Q: What is the target, and where does the binder sit on it?

A: The target is the sporulation protein SsgA from Nocardioides, or possibly one domain of it. The binder, a 117-residue nanobody, is modelled against several strands rich in hydrophobic side chains and the aspartate-bearing loops beside them. All structures and outcomes here are computed rather than measured, with each substitution's effect inferred from how a prediction rates the interface.

Q: The target sequence is: MREIISDVAVDVTMYCRDLDGQCYELDAVLGYARSDAFAVTMTFGDVDPLVTWTFGRDLLMRGITHPIGEGDVRICPSLNDDGVAIVQIELCSPDGHLLLETRTDDITHFIGRTVDVCPPGVEAEHLDVDQMIAQLLEI

The starting nanobody is: EVQLVESGGGLVQPGGSLTLSCAASGFTLSTHQLAWYRQAPGKKRELVAFIIAFDIRIYMDSVKGRFTISRDNAKNSVYLQMNSLRAEDTAVYYCAARNSWGGADSWGQGTLVTVSS

The predicted pose of the binder on its target:
Amino acid sequence: MREIISDVAVDVTMYCRDLDGQCYELDAVLGYARSDAFAVTMTFGDVDPLVTWTFGRDLLMRGITHPIGEGDVRICPSLNDDGVAIVQIELCSPDGHLLLETRTDDITHFIGRTVDVCPPGVEAEHLDVDQMIAQLLEI
Amino acid sequence: EVQLVESGGGLVQPGGSLTLSCAASGFTLSTHQLAWYRQAPGKKRELVAFIIAFDIRIYMDSVKGRFTISRDNAKNSVYLQMNSLRAEDTAVYYCAARNSWGGADSWGQGTLVTVSS
Repeated sequence: MREIISDVAVDVTMYCRDLDGQCYELDAVLGYARSDAFAVTMTFGDVDPLVTWTFGRDLLMRGITHPIGEGDVRICPSLNDDGVAIVQIELCSPDGHLLLETRTDDITHFIGRTVDVCPPGVEAEHLDVDQMIAQLLEI
Repeated sequence: EVQLVESGGGLVQPGGSLTLSCAASGFTLSTHQLAWYRQAPGKKRELVAFIIAFDIRIYMDSVKGRFTISRDNAKNSVYLQMNSLRAEDTAVYYCAARNSWGGADSWGQGTLVTVSS
């Protein structure tokens, strides 16, 4: 059974800090589908249910070069303690706050895979307008 | 007053199972990051399992697939289900909580788990 219909799915390691300030690994899956061509997903969890966040692909693409935020997601380029390029991803909502880090190379790889599927500027061409019209005519 | 109280520790044989419980009073766990830590004699305290913001769960590698952290908001409690226990799991286990937006951490007194033949 397919839980997610994705054209791109890339495993990435993300890092967060525990209550003692130690850096720990969090496995995540970055996803992209032409059926929702403006968005990307981040899916977390070692055990069901999985936790999925959805936000704009443009936010991720721009966030690798300069700080940017939209809604509940902020993205900021940075360096880790070893001088390796990373991206900080901050998730903020009334339910909580979480700061994650991941290697920039992993993000640029994922973005490259999404661009191969749907270049920026042509996202609207993948909307299923005929299916939307058919659903409206049934109502 | 704010308290976290662990229970459920004890002596168990290798391969056995044990469930730790941590009851909170004086605050509501539903918006907190929740963790189980453990400390063996002479070693640093280490993270075992962690519910971070948005109910994302993290486990140390050596316990993945064997331990499960869970939260019961109705009982204001957090649990650690430990299966397939090994001698190296012997430690004092601590429950900890922090509001997702920061602030002072709350820690329990610890409960001893001994895995021995």

Which residues meet?

A: Numbering runs sequentially along each chain and follows no antibody scheme. In the binder's CDR2, Phe54 lies among the target's Trp53, Leu91 and Gly96 to Leu98, while Ile56 meets target Leu26, Phe44 and Val51. The binder's Tyr37, Arg45, Phe50 and Arg98 gather around the target's Asp18 to Asp20. Trp101 in CDR3 rests against target Gly96 and His97. Each mutant is compared with the parent, meaning the best design so far.

Q: What does A97F do in CDR3?

A: This mutant is less likely to bind, by the model. Binder Ala97 only grazes target Leu19, and with phenylalanine the nanobody cannot be placed reliably. There may be too little room for a ring, and the parent keeps alanine.

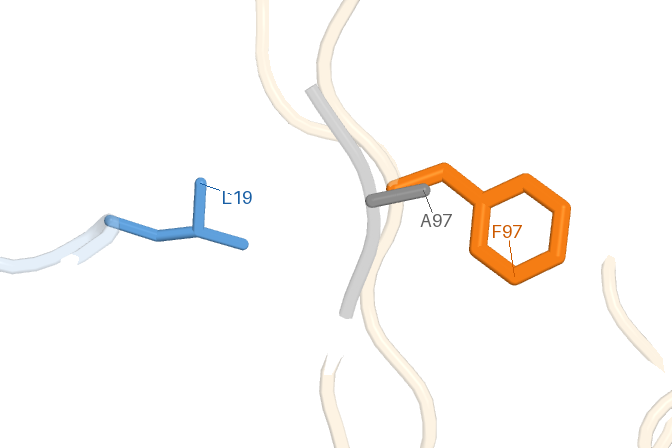
A97F is shown near target Leu19, with the old side chain gray, the new one orange and the target blue. Throughout, dashed lines are the polar contacts of just the one model drawn; the discussion ignores those that don't recur across predictions.

Q: And A96M, next door?

A: It is predicted to stabilize the complex, and the mutant becomes the parent. Binder Ala96 brushes target Leu19, whereas methionine makes no consistent contact, so its effect is probably indirect. Binder Arg98 gains a salt bridge to target Asp18, and binder Phe50 and Arg57 pick up target Tyr24 and Pro49, respectively. Meanwhile, framework Tyr37 gives up its hydrogen bonds to target Asp18 and the Leu19 backbone.

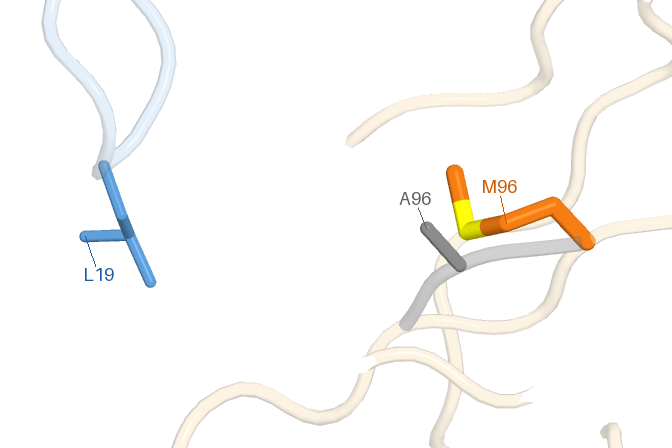
A96M is shown with target Leu19.

Q: How does I58L in CDR2 fare?

A: The model makes it less likely to bind, so the parent stands. Both isomers lie against target Tyr24 and Leu26. They branch at different carbons, but the contacts do not explain the difference.

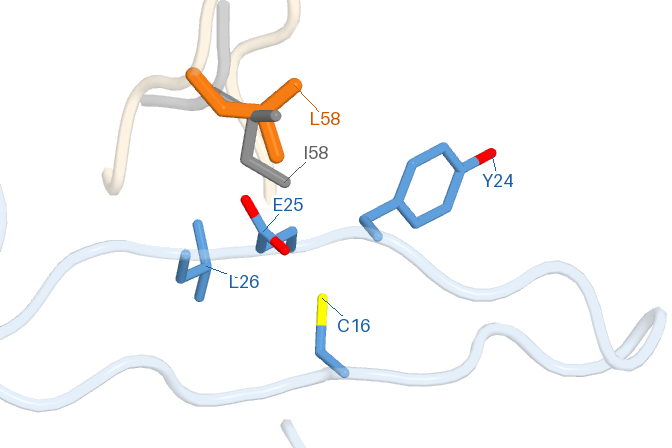
I58L is shown with target Cys16, Tyr24, Glu25 and Leu26.

Q: What about F54I+R98Y, spanning CDR2 and CDR3?

A: The pair is predicted to destabilize the complex greatly and is dropped. In the parent, Phe54 fits against target Trp53, Leu91 and Asp95 to Leu98, while Arg98 forms salt bridges with target Asp18 and Asp20. The mutant has no dependable binding arrangement. It loses the ring at one position and the positive charge at the other, so neither can be blamed alone.

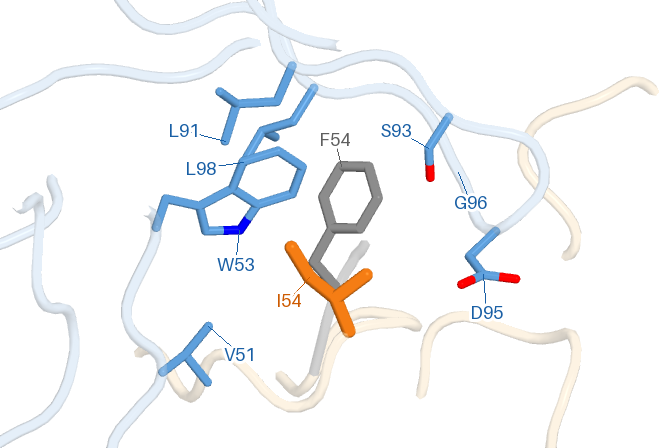
F54I, with the mutant laid onto the parent's pose, is shown among target residues including Trp53, Leu91 and Leu98.

Q: What happens with R57Y in CDR2?

A: Binding becomes far less likely, by the model, and Arg57 stays. The arginine leans on target Pro49, while the tyrosine mutant's placement is uncertain. That modest contact does not account for so large an effect.

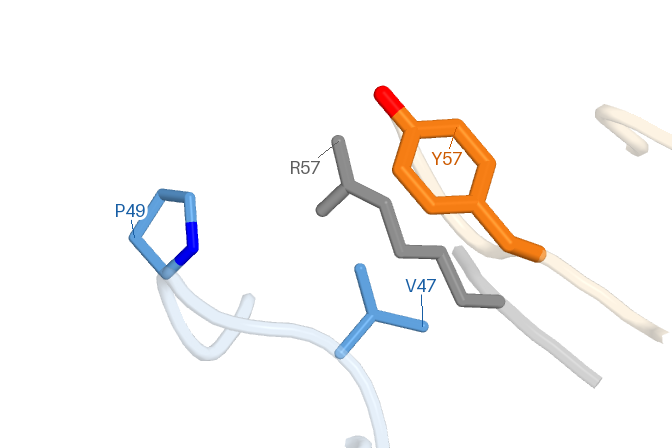
R57Y is shown with target Val47 and Pro49.

Q: And F54L on its own?

A: A large destabilization of the complex is predicted, so the parent is unchanged. The model no longer settles on a position for the nanobody. Leucine is hydrophobic too, which suggests that the patch around target Trp53 and Leu91 also needs the reach or flat face of phenylalanine.

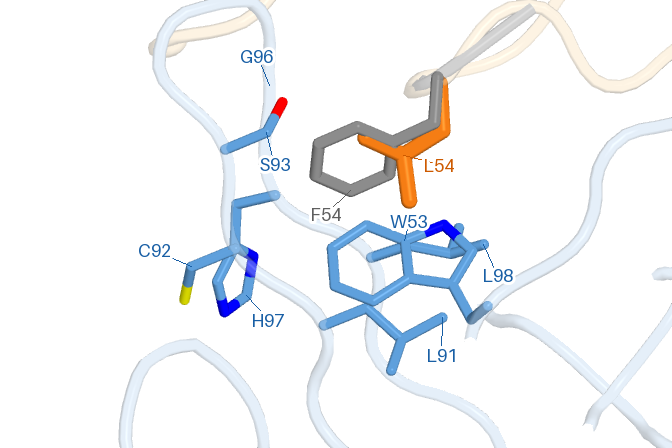
F54L is shown among target residues including Trp53, Leu91, His97 and Leu98.

Q: What comes of T31S+R98M?

A: This mutant is much less likely to bind, by the model, and is set aside. Thr31 in CDR1 has no lasting target contact, whereas binder Arg98 pairs with target Asp18 and Asp20. Methionine is long but cannot make those salt bridges. Lost charge is a plausible cause, although the mutant's geometry is unreliable and the substitutions are not separated.

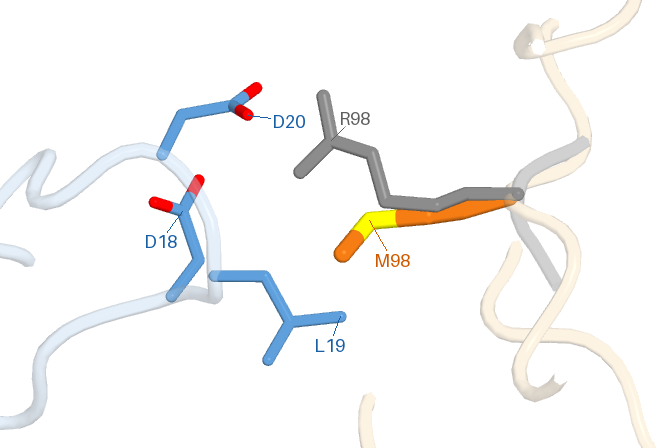
R98M, with the mutant laid onto the parent's pose, is shown with target Asp18, Leu19 and Asp20.

Q: How does F50M in CDR2 compare?

A: Predicted stability is about the same, and the parent keeps Phe50. Methionine touches target Tyr24 just as phenylalanine does, so a flexible nonpolar chain seems able to stand in for this ring.

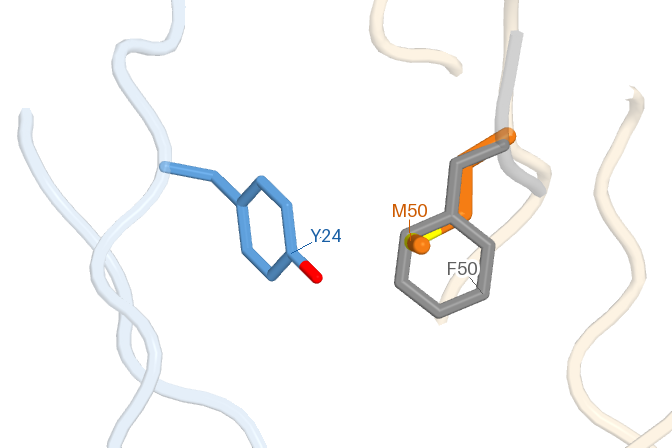
F50M is shown with target Tyr24.

Q: And F54M?

A: It is predicted to destabilize the complex and is not kept. Methionine still reaches target Trp53, Leu91 and His97, but trades Asp95, Gly96 and Leu98 for Cys92 and Ser93. The penalty is smaller than with leucine, perhaps because a longer, unbranched chain fills more of the space the ring leaves.

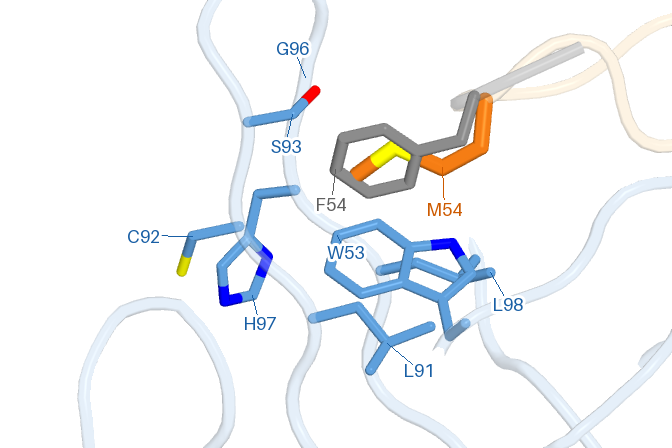
F54M is shown among target residues including Trp53, Leu91, Cys92 and Ser93.

Q: What does I52L do, also in CDR2?

A: The mutant is more likely to bind, by the model, and becomes the parent, carrying A96M with it. Binder Ile52 sits against target Leu98, which leucine only skims, and binder Ile56 loses its contact with target Leu26. These thinner contacts do not explain the gain.

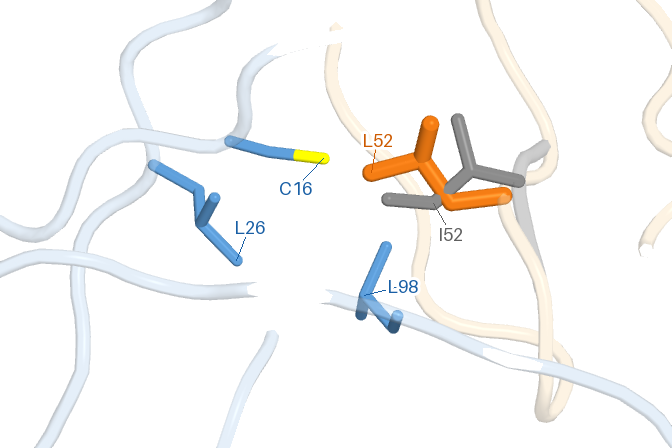
I52L is shown with target Cys16, Leu26 and Leu98.

Q: What about F50D?

A: It is predicted to destabilize the complex severely, so Phe50 remains. Aspartate replaces the ring's contact with target Tyr24 by a hydrogen bond, and other contacts appear, including a salt bridge from binder Arg98 to target Asp20. Since methionine is tolerated here, the likely problem is putting a charge where nonpolar surface belongs. A hydrogen bond may not repay the cost of stripping water from a carboxylate.

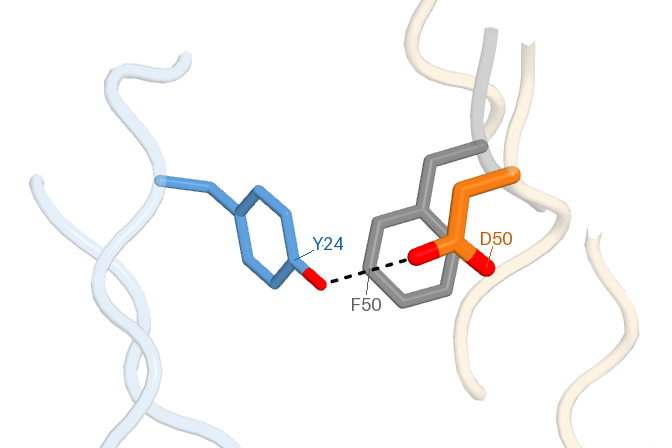
F50D is shown with target Tyr24.

Q: How does I58L+M96A turn out?

A: Together they make binding more likely, by the model, and both pass into the parent. Binder Leu58 keeps isoleucine's contacts with target Tyr24 and Leu26, and the restored Ala96 again brushes target Leu19. Binder Tyr37 recovers its hydrogen bonds to target Asp18 and the Leu19 backbone. Binder Phe50 shifts from target Tyr24 to Asp18, which loses its salt bridge with binder Arg98.

Earlier comparisons favored Ile58 and Met96. The reversal may reflect the pairing or the presence of Leu52, so neither substitution earns the credit alone.

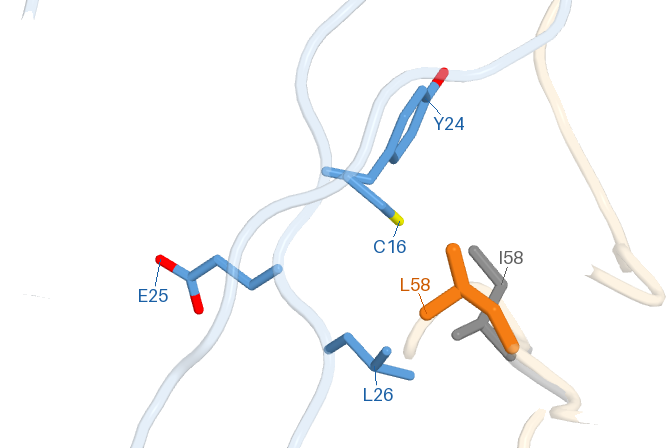
I58L is shown beside target Cys16, Tyr24, Glu25 and Leu26.

Q: And Q33E+D105A, in CDR1 and CDR3?

A: This pair is predicted to stabilize the complex and is carried forward. Binder Gln33 has only glancing contact with target Leu19, His97 and Leu98, whereas glutamate settles against Leu19. Binder Asp105 sits near the similarly charged target Asp20, and alanine removes that charge while also meeting Leu19. Elsewhere, binder Ser100 gains target His97, and binder Leu58 loses target Leu26. Relief of repulsion is a reasonable explanation, but either substitution could contribute.

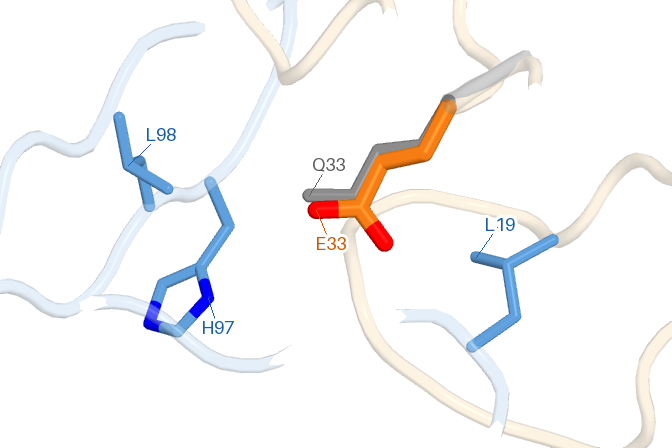
Q33E is shown with target Leu19, His97 and Leu98.

Q: What is the result of L58Y+A96R?

A: By the model, the mutant is far less likely to bind, and the parent stands. Binder Tyr58 adds target Leu26 to leucine's contact with Tyr24. Binder Arg96 presses on target Leu19 more than alanine does and forms a salt bridge with Asp20. However, binder Leu52 loses target Cys16, binder Met60 loses Tyr24, and binder Ser100 loses its hydrogen bond to the target's His97 backbone. The bulkier pair may gain local contacts at the expense of the wider fit.

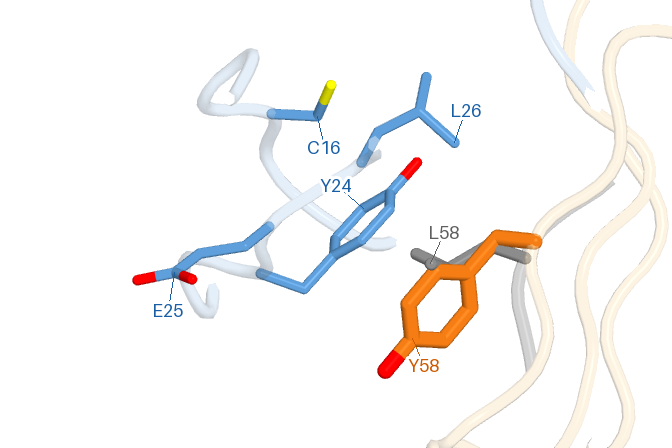
L58Y is shown with target Cys16, Tyr24, Glu25 and Leu26.

Q: What about A53L+N99D?

A: It is predicted to destabilize the complex and is not adopted. Ala53 in CDR2 lightly touches target His97 and Leu98, while leucine lies against Gly96 and His97. Binder Phe54 loses those same two partners, and binder Glu33 loses target Leu19. Leucine may be crowding its aromatic neighbor. Position 99 in CDR3 makes no consistent contact in either form, but its new charge could also matter.

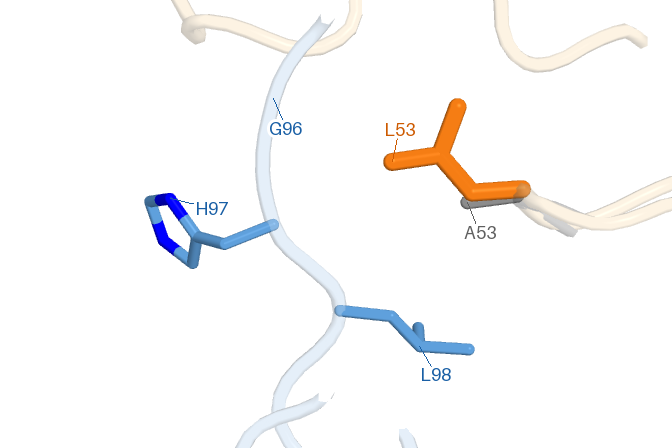
A53L is shown with target Gly96, His97 and Leu98.

Q: Which design ranks highest overall?

A: The one carrying Q33E+I52L+I58L+D105A, with position 96 back at alanine. By the model, it is far more likely to bind than the start, and its interface is predicted with confidence.

Its sequence is: EVQLVESGGGLVQPGGSLTLSCAASGFTLSTHELAWYRQAPGKKRELVAFILAFDIRLYMDSVKGRFTISRDNAKNSVYLQMNSLRAEDTAVYYCAARNSWGGAASWGQGTLVTVSS

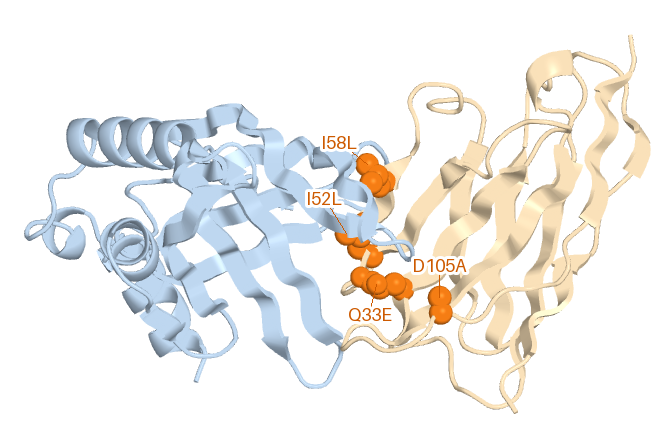
The whole final complex is shown with the target pale blue, the binder pale orange and the side chains that differ from the start as orange spheres.

Q: So what does this target want from a binder?

A: The predictions favor a hydrophobic CDR2 face. Its clearest preference is Phe54 against target Trp53, Leu91 and Asp95 to Leu98. Binder Leu52, Ile56 and Leu58 cover the neighboring strands, although the preferred isomer at 58 depends on context. Position 50 suits a nonpolar side chain, either phenylalanine or methionine, and position 57 favors arginine over tyrosine.

Around target Asp18 to Asp20, the favored design offers hydrogen bonds from Tyr37 and Arg98, with Glu33 and a small, neutral Ala105 against target Leu19. Binder Ser100 and Trp101 hold the region around target His97.

The predictions argue against leucine or methionine at binder position 54, aspartate at 50 and phenylalanine at 97. Paired substitutions also caution, less directly, against replacing Arg98, keeping an acid at 105, enlarging Ala53 or combining Tyr58 with Arg96. An added hydrogen bond or salt bridge is no guarantee of better predicted binding if the surrounding fit suffers.